Edits to a nanobody directed at an ASCH domain-containing protein

The target was an ASCH domain-containing protein from a Poribacteria bacterium.

Target sequence: MKYHIAILAPGWSELILDGSKTIESRFTKVRCAPFGKVHEGDIVYLKESGGLVKGMFTVAKVETFENLTDAQICDLFYKEYREQIFSDVSASMQRPPEKWLTAKHATLVHIADPIAFEKPFPYQQKGRSAWLVLDTPLHEGHNA

Starting nanobody, numbered sequentially along the chain: EVQLVESGGGLVQAGGSLRLSCVASGIDIDTSGLAWYRQPPGNERDWVATIGRRRPTEADSVKGRFTVSRDNAKNTLYLQMNSLEPEDTATYYCWDRLNPIWGQGTLVTVSS

Modelled complex:
């Protein structure tokens, strides 16, 4: 079992924690975490950029894509996962985000049982990665 | 002070059923912190199911066959296992992700 920190733009963690966003997605040009690093039963902490670690979820399912084609990107957005990834924000979206359109790799992390911490806590990240892989739980040394 | 005690494992023939129990003390199972994992012989622990505040979630490999439930009055988590297959042979663990502790496990052996 591995532990992860997903770093999100403000607002997205709340949609995960209230259950309306059920897939966390990462679309990239190159292979980087979480691609090939996240598995069923892993724990993912939710941290907003410039913010606190606010909660966590269990990984229920992982789908990976390599060598993404335009057809696959369109299917993921228009036919399959738009609402699960974007929640009610999807109602205002007419096409996939630009980041999807230039991506070659994707990781879709299906979310089980998101939970908000009663006491969110800080995490001082080094570097600019938007996804961190850990060997040990963060909250073991904190009263979450 | 937090303890998890699994029970209900045993030997069963393929196609059979078992119900596992996890009795919790020192925590309240209402907080949705508990899950079932299993460790097949010679392998790492795999996720089986998580009890959620709204509804349980199961791994695809057991969906439709296993059901997780709880009894808040007894502070007990259950795993109902139906249509058991030899590949379900494992030690089954209850786990609290909020207080990251493991139970001691209960062995399930499914014979062909």
């Amino acid at each position: 079992m591995k532990y992860h920190i997903a770093i999100l733009a403000p607002g997205w963690s709340e949609l995960i924690l209230d259950g309306s966003k059920t897939i966390e997605s990462r679309f990239t040009k190159v292979r980087c975490a979480p691609f090939g690093k996240v598995h069923e039963g892993d724990i993912v902490y939710l941290k907003e950029s410039g913010g606190l670690v606010k909660g966590m979820f269990t990984v229920a399912k992982v789908e990976t894509f390599e060598n993404l084609t335009d057809a696959q990107i369109c299917d993921l957005f228009y036919k399959e996962y738009r609402e699960q990834i974007f929640s009610d924000v999807s109602a205002s979206m007419q096409r996939p985000p630009e980041k999807w359109l230039t991506a070659k790799h994707a990781t879709l992390v299906h979310i089980a049982d998101p939970i908000a911490f009663e006491k969110p806590f800080p995490y001082q990240q080094k570097g600019r990665s938007a996804w961190l892989v850990l060997d040990t739980p963060l909250h073991e040394g904190h009263n979450a | 002070e937090v303890q998890l005690v699994e029970s209900g494992g045993g030997l069963v023939q393929a196609g059979g059923s078992l119900r596992l129990s996890c009795v919790a003390s020192g925590i309240d199972i209402d907080t949705s912190g508990l899950a079932w994992y299993r460790q097949p012989p010679g392998n790492e622990r795999d996720w089986v199911a998580t009890i959620g505040r709204r509804r349980p979630t199961e791994a695809d490999s057991v969906k439709g066959r296993f059901t997780v439930s709880r009894d808040n009055a007894k502070n007990t988590l259950y795993l109902q296992m139906n249509s058991l297959e030899p590949e379900d042979t494992a030690t089954y663990y209850c786990w609290d992700r909020l207080n990251p502790i493991w139970g001691q496990g209960t062995l399930v052996t499914v014979s062909s």

All structures and binding outcomes here were computed, and no experimental measurement supports them.

1. The first design changed alanine 59 to lysine in CDR2, where the alanine only grazed the target's Glu40. The prediction for this edit was essentially flat binding, and the starting nanobody remained the current lead. The lysine formed a salt bridge with Glu40, and the binder's Pro100 gained contact with the target's Pro137. An exposed charge pair may repay little more than the cost of displacing water.

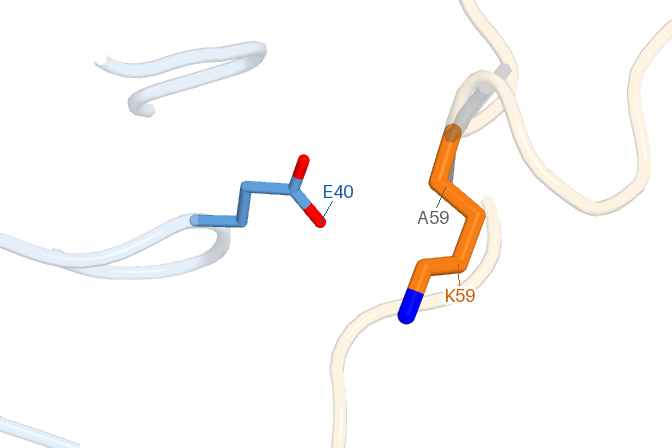
Alanine 59 to lysine beside the target's Glu40, with the old side chain gray, the new one orange and target residues blue. These views use one predicted model apiece and draw its polar contacts as dashes; the description keeps to bonds found in a majority of the models.

2. Serine 32 in CDR1, which had no stable contact with the target, was changed to tyrosine. This edit lowered the predicted affinity and was dropped. The complex could not be modelled reliably, so no contacts explain the loss, although the ring may have been too bulky for the loop.

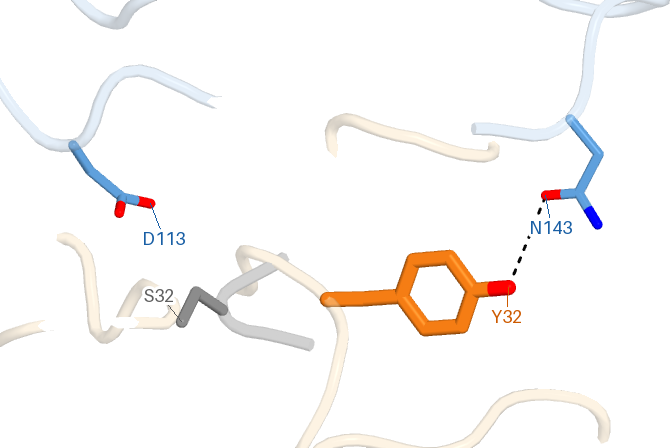
Serine 32 to tyrosine, with the target's Asp113 and Asn143.

3. This design combined alanine 59 to tryptophan with leucine 98 to serine. Ala59 lay at the edge of the target's Glu40, while Leu98 in CDR3 rested against the target's Met56 and Ile115. In summary, the pair was a predicted setback and was not kept. No dependable binding geometry emerged. A small polar serine would give up hydrophobic packing, but the large tryptophan could equally have been responsible.

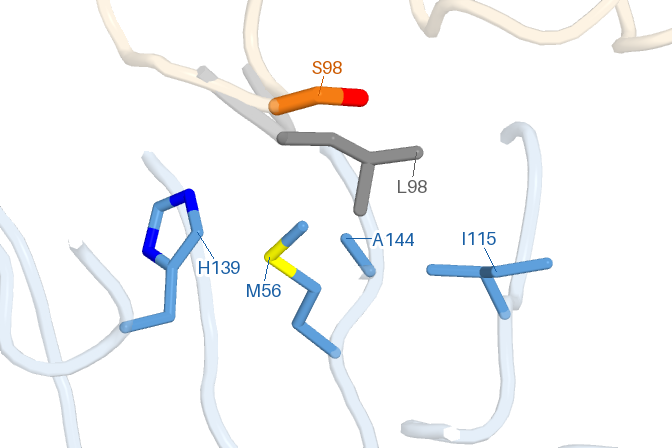
Leucine 98 to serine, with the target's Met56, Ile115, His139 and Ala144.

4. Threonine 50 in CDR2, which lay against the target's Asp113, was changed to tyrosine. Here the edit lowered computed binding, and the current lead stood. The nanobody's placement became uncertain, possibly because a position already touching the target had no room for an aromatic ring.

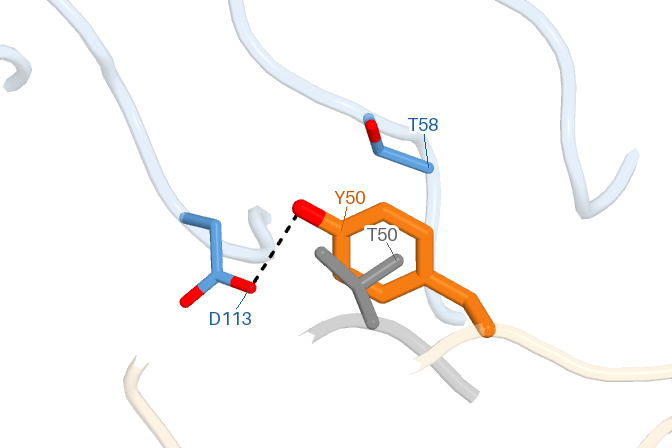
Threonine 50 to tyrosine, with the target's Thr58 and Asp113.

5. Isoleucine 29 to valine was paired with arginine 97 to methionine. Ile29 in CDR1 made no lasting target contact. Arg97 in CDR3 packed against the target's Ile43, Met56, Asp113 and Ile115, hydrogen-bonded to Thr58 and the Asp113 backbone, and formed a salt bridge with Asp113. Its own backbone bonded to the target's His139. So edited, the nanobody was expected to bind less strongly, and both edits were discarded. The model gave no trustworthy complex. Methionine cannot reproduce arginine's polar side-chain contacts, a plausible cost that could not be separated from the effect of the valine.

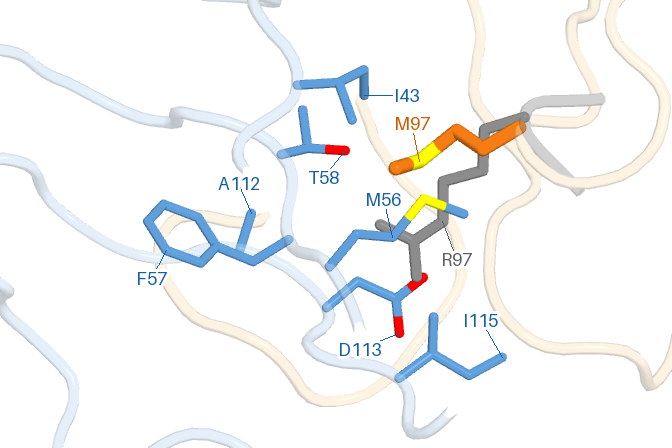
Arginine 97 to methionine, overlaid on the earlier design's pose, with the target's Ile43, Met56, Phe57, Thr58, Ala112, Asp113 and Ile115.

6. Threonine 31 in CDR1, which just brushed the target's Ile115, was changed to tyrosine. The call from the model was that binding went down, and the threonine stayed. With the binding mode unresolved, the cause remained unclear.

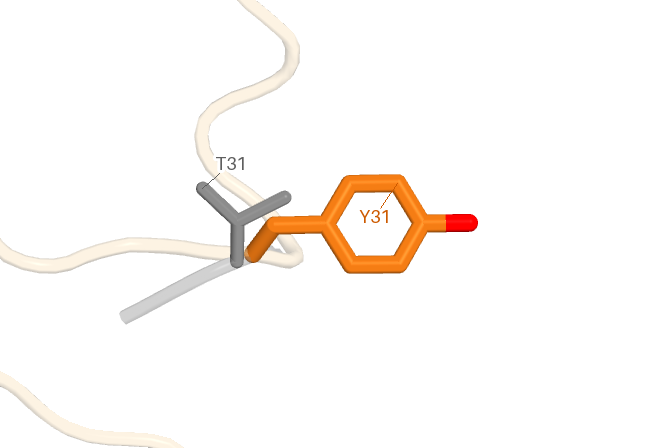
Threonine 31 to tyrosine, with no target residue near enough to be drawn.

7. Arginine 55 in CDR2, which did not consistently touch the target, was changed to glutamine. This edit raised the predicted affinity, and the design became the current lead. The glutamine made no stable contact either, and the binder's Arg97 lost its packing against the target's Ile115, so the contacts did not explain the gain. Removing one charge from a run of three arginines may have favored the loop's bound shape.

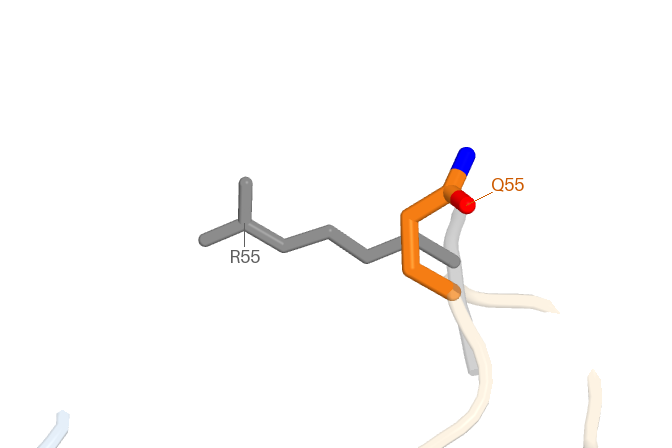
Arginine 55 to glutamine, with no target residue within drawing range.

8. Threonine 57 in CDR2, which sat against the target's Ala112, was changed to leucine. The computed result was a large setback, and the edit was rejected. No reliable arrangement of the two proteins was found. Leucine is longer than threonine and lacks its hydroxyl, so it may have crowded a close contact or unsettled the loop.

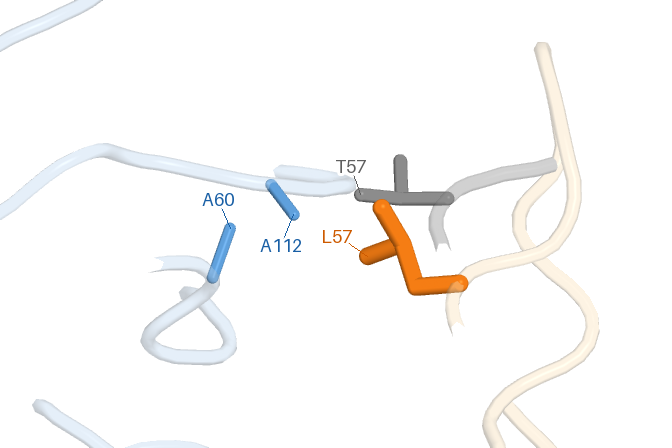
Threonine 57 to leucine, with the target's Ala60 and Ala112.

9. This design joined glycine 33 to serine with arginine 97 to proline. Gly33 in CDR1 scarcely reached the target's Asp113, whereas Arg97 still held its salt bridge and hydrogen bonds and packed against the target's Ile43, Met56 and Asp113. Here the edits sharply raised predicted binding, and both entered the current lead. Ser33 hydrogen-bonded to the target's Asp113 and packed against Ile115. Pro97 gave up the arginine's side-chain bonds but touched Ile115 and kept the backbone bond to the target's His139. The binder's Leu98 also reached the target's Phe117, and an unfavorable approach between the binder's Asp60 and the target's Glu40 disappeared. Serine may have taken over as the partner of Asp113 while proline stiffened CDR3, but neither edit was tested alone.

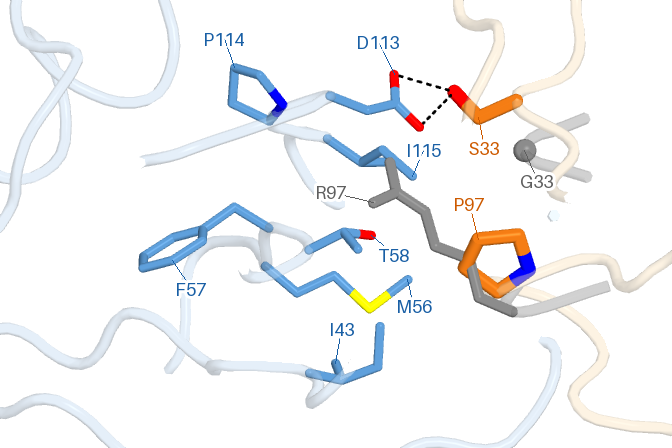
Arginine 97 to proline and glycine 33 to serine, with the target's Ile43, Met56, Phe57, Thr58, Asp113, Pro114 and Ile115.

10. Arginine 53 in CDR2, in only marginal contact with the target's Asp113, was changed to proline. With this edit the nanobody was predicted to bind about as strongly, and the current lead was retained. The proline likewise only skimmed Asp113, suggesting that the arginine's charge had contributed little.

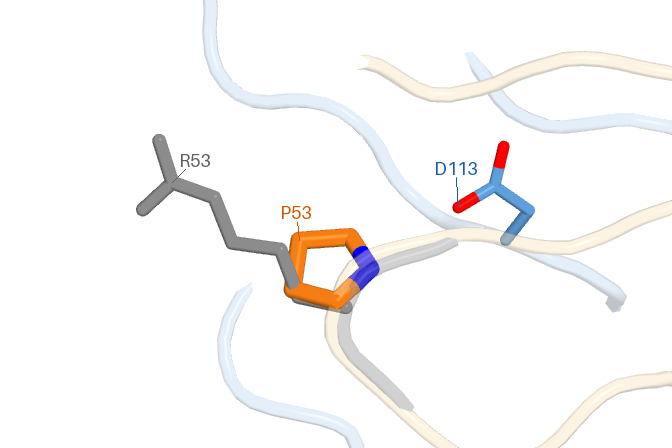
Arginine 53 to proline, with the target's Asp113.

11. Glycine 52 in CDR2, which also lightly touched the target's Asp113, was changed to tyrosine. The prediction put binding steeply down, and the glycine was kept. The complex was too uncertain to interpret, but the loop may have needed glycine's small size or backbone flexibility.

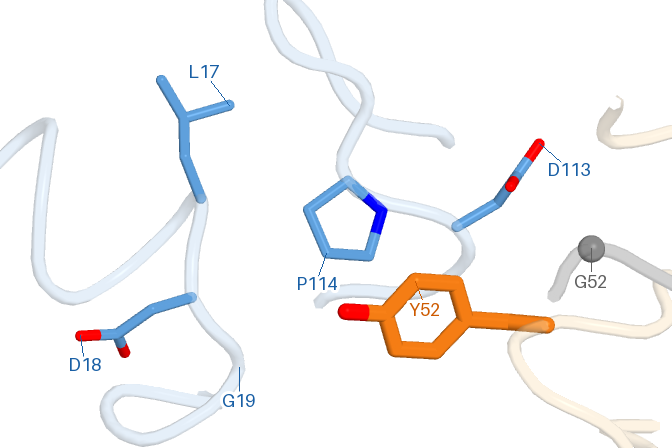
Glycine 52 to tyrosine, with the target's Leu17, Asp18, Gly19, Asp113 and Pro114.

12. Proline 100 in CDR3, which rested on the target's Pro137, was changed to isoleucine. This edit greatly raised the computed affinity and was carried into the current lead. Ile100 packed against the target's Pro137, His139 and Glu140. Elsewhere, the binder's Trp95 lost contact with the target's Ile43, and its Pro97 and Leu98 lost contact with Ile115. The branched hydrophobic side chain probably covered the target's C-terminal loop well enough to outweigh those losses.

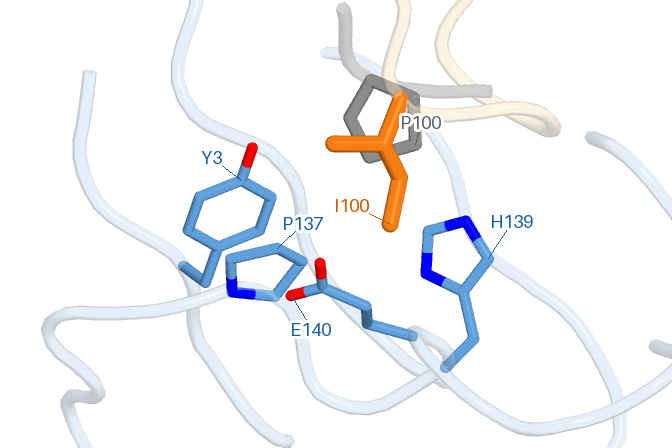
Proline 100 to isoleucine, with the target's Tyr3, Pro137, His139 and Glu140.

13. Serine 33 to asparagine was combined with arginine 53 to phenylalanine. Ser33 hydrogen-bonded to the target's Asp113 and packed against Ile115, while Arg53 was only on the fringe of Asp113. Taken together, the edits were a severe predicted setback, and neither was adopted. The model could not place the nanobody with confidence. Both edits may have crowded the region around Asp113, and their effects could not be told apart.

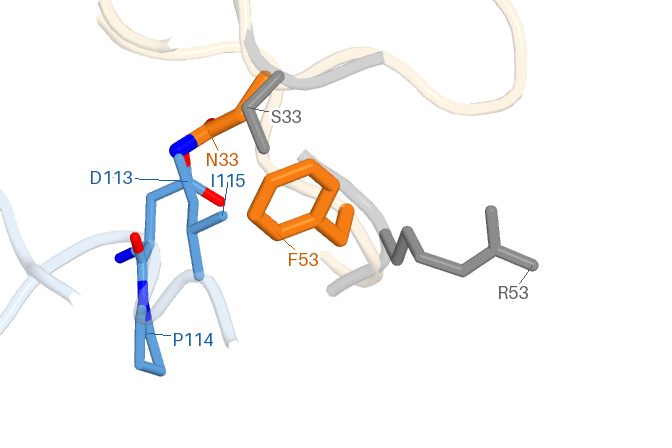
Serine 33 to asparagine and arginine 53 to phenylalanine, overlaid on the earlier design's pose, with the target's Asp113, Pro114 and Ile115.

14. This design paired glutamate 58 to tyrosine with isoleucine 100 to proline. Glu58 in CDR2 had no persistent target contact, and Ile100 lay against the target's Pro137, His139 and Glu140. Here the edits greatly lowered modelled binding, leaving the current lead in place. Tyr58 made no stable contact, and Pro100 kept Pro137 and His139 but lost Glu140. The binder's Trp95 and Leu98 regained the target's Ile43 and Ile115, respectively. However, its Arg54 lost a hydrogen bond to the backbone of the target's Leu17, and its Asp60 lost a salt bridge to the target's Lys61. Given design 12, restoring proline could account for much of the decline, leaving the tyrosine's role uncertain.

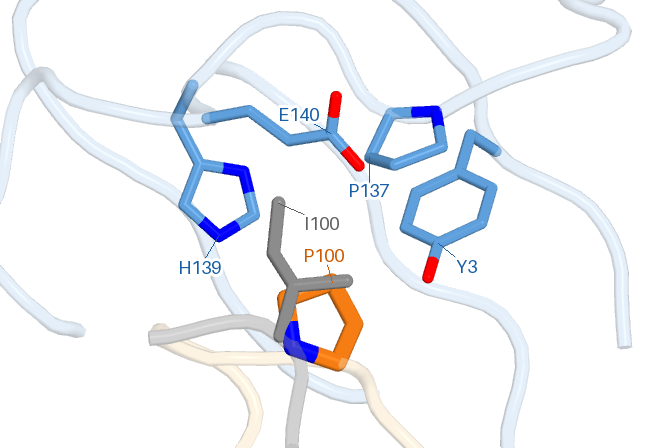
Isoleucine 100 to proline, with the target's Tyr3, Pro137, His139 and Glu140.

15. Leucine 98 in CDR3 was changed to phenylalanine. The leucine packed against the target's Met56 and Phe117, and its backbone hydrogen-bonded to the target's His139. Edited in this way, the nanobody was expected to bind less strongly, so the leucine stayed. Phe98 preserved the Phe117 contact and the backbone bond but exchanged Met56 for the target's terminal Ala144. The flat ring apparently fitted this hydrophobic patch less well than branched leucine.

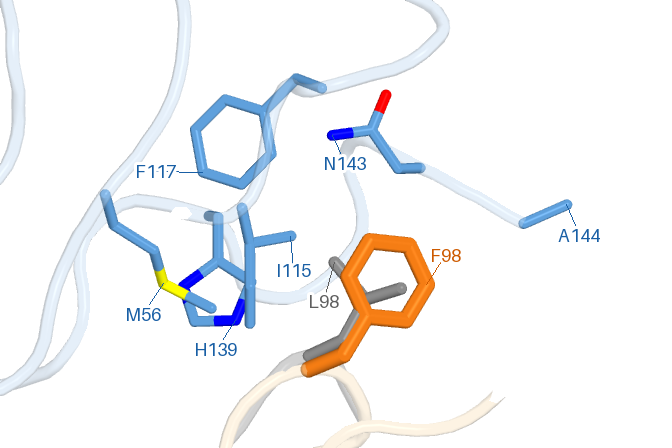
Leucine 98 to phenylalanine, with the target's Met56, Ile115, Phe117, His139, Asn143 and Ala144.

The best design overall was design 12, which carried glycine 33 to serine, arginine 55 to glutamine, arginine 97 to proline and proline 100 to isoleucine. Its interface was modelled with confidence, and it was predicted to bind far better than the starting nanobody.

Final sequence: EVQLVESGGGLVQAGGSLRLSCVASGIDIDTSSLAWYRQPPGNERDWVATIGRRQPTEADSVKGRFTVSRDNAKNTLYLQMNSLEPEDTATYYCWDPLNIIWGQGTLVTVSS

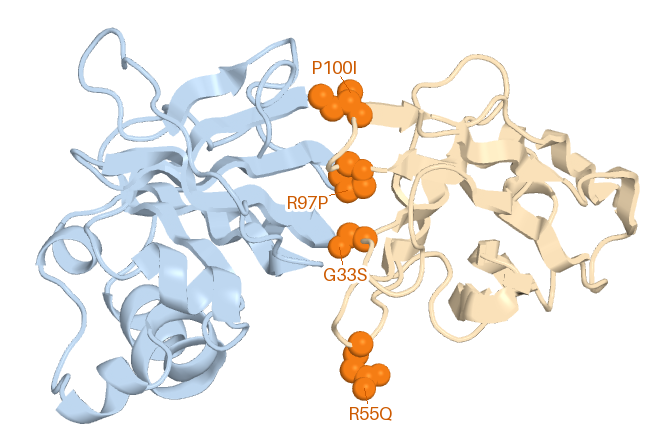
The final complex, with the target pale blue, the binder pale orange and the side chains that differ from the start as orange spheres.

For this target, the predictions favored branched hydrophobic side chains in CDR3: Leu98 against the target's Met56 and Phe117, and Ile100 against its Pro137, His139 and Glu140. They also favored the binder's Ser33 and Pro97 as a pair, with the small hydroxyl bonding to the target's Asp113 and the backbone at 97 and 98 bonding to His139. Glutamine was preferred to arginine at binder position 55, outside the contact surface.

The rest of the modelled interface relied on residues present from the start. The binder's framework aromatics supplied packing, with Tyr37, Trp95 and Trp102 on the target's Met1, and Trp47 on its Glu40, Gly41, Thr58 and Ala60. Tyr37 also bonded to the Gly41 backbone. The binder's Arg54 bonded to the backbone of the target's Leu17 and Asp18, and its Asp60 paired with the target's Lys61. These binder residues were never varied, so their importance was inferred from contacts alone.

The predictions favored keeping binder positions 50, 52 and 57 compact, close to the target's Ala112 and Asp113. They gave no reward for an extra salt bridge from position 59, and they disfavored tyrosine at 31, 32, 50 or 52, leucine at 57, phenylalanine at 98 and proline at 100.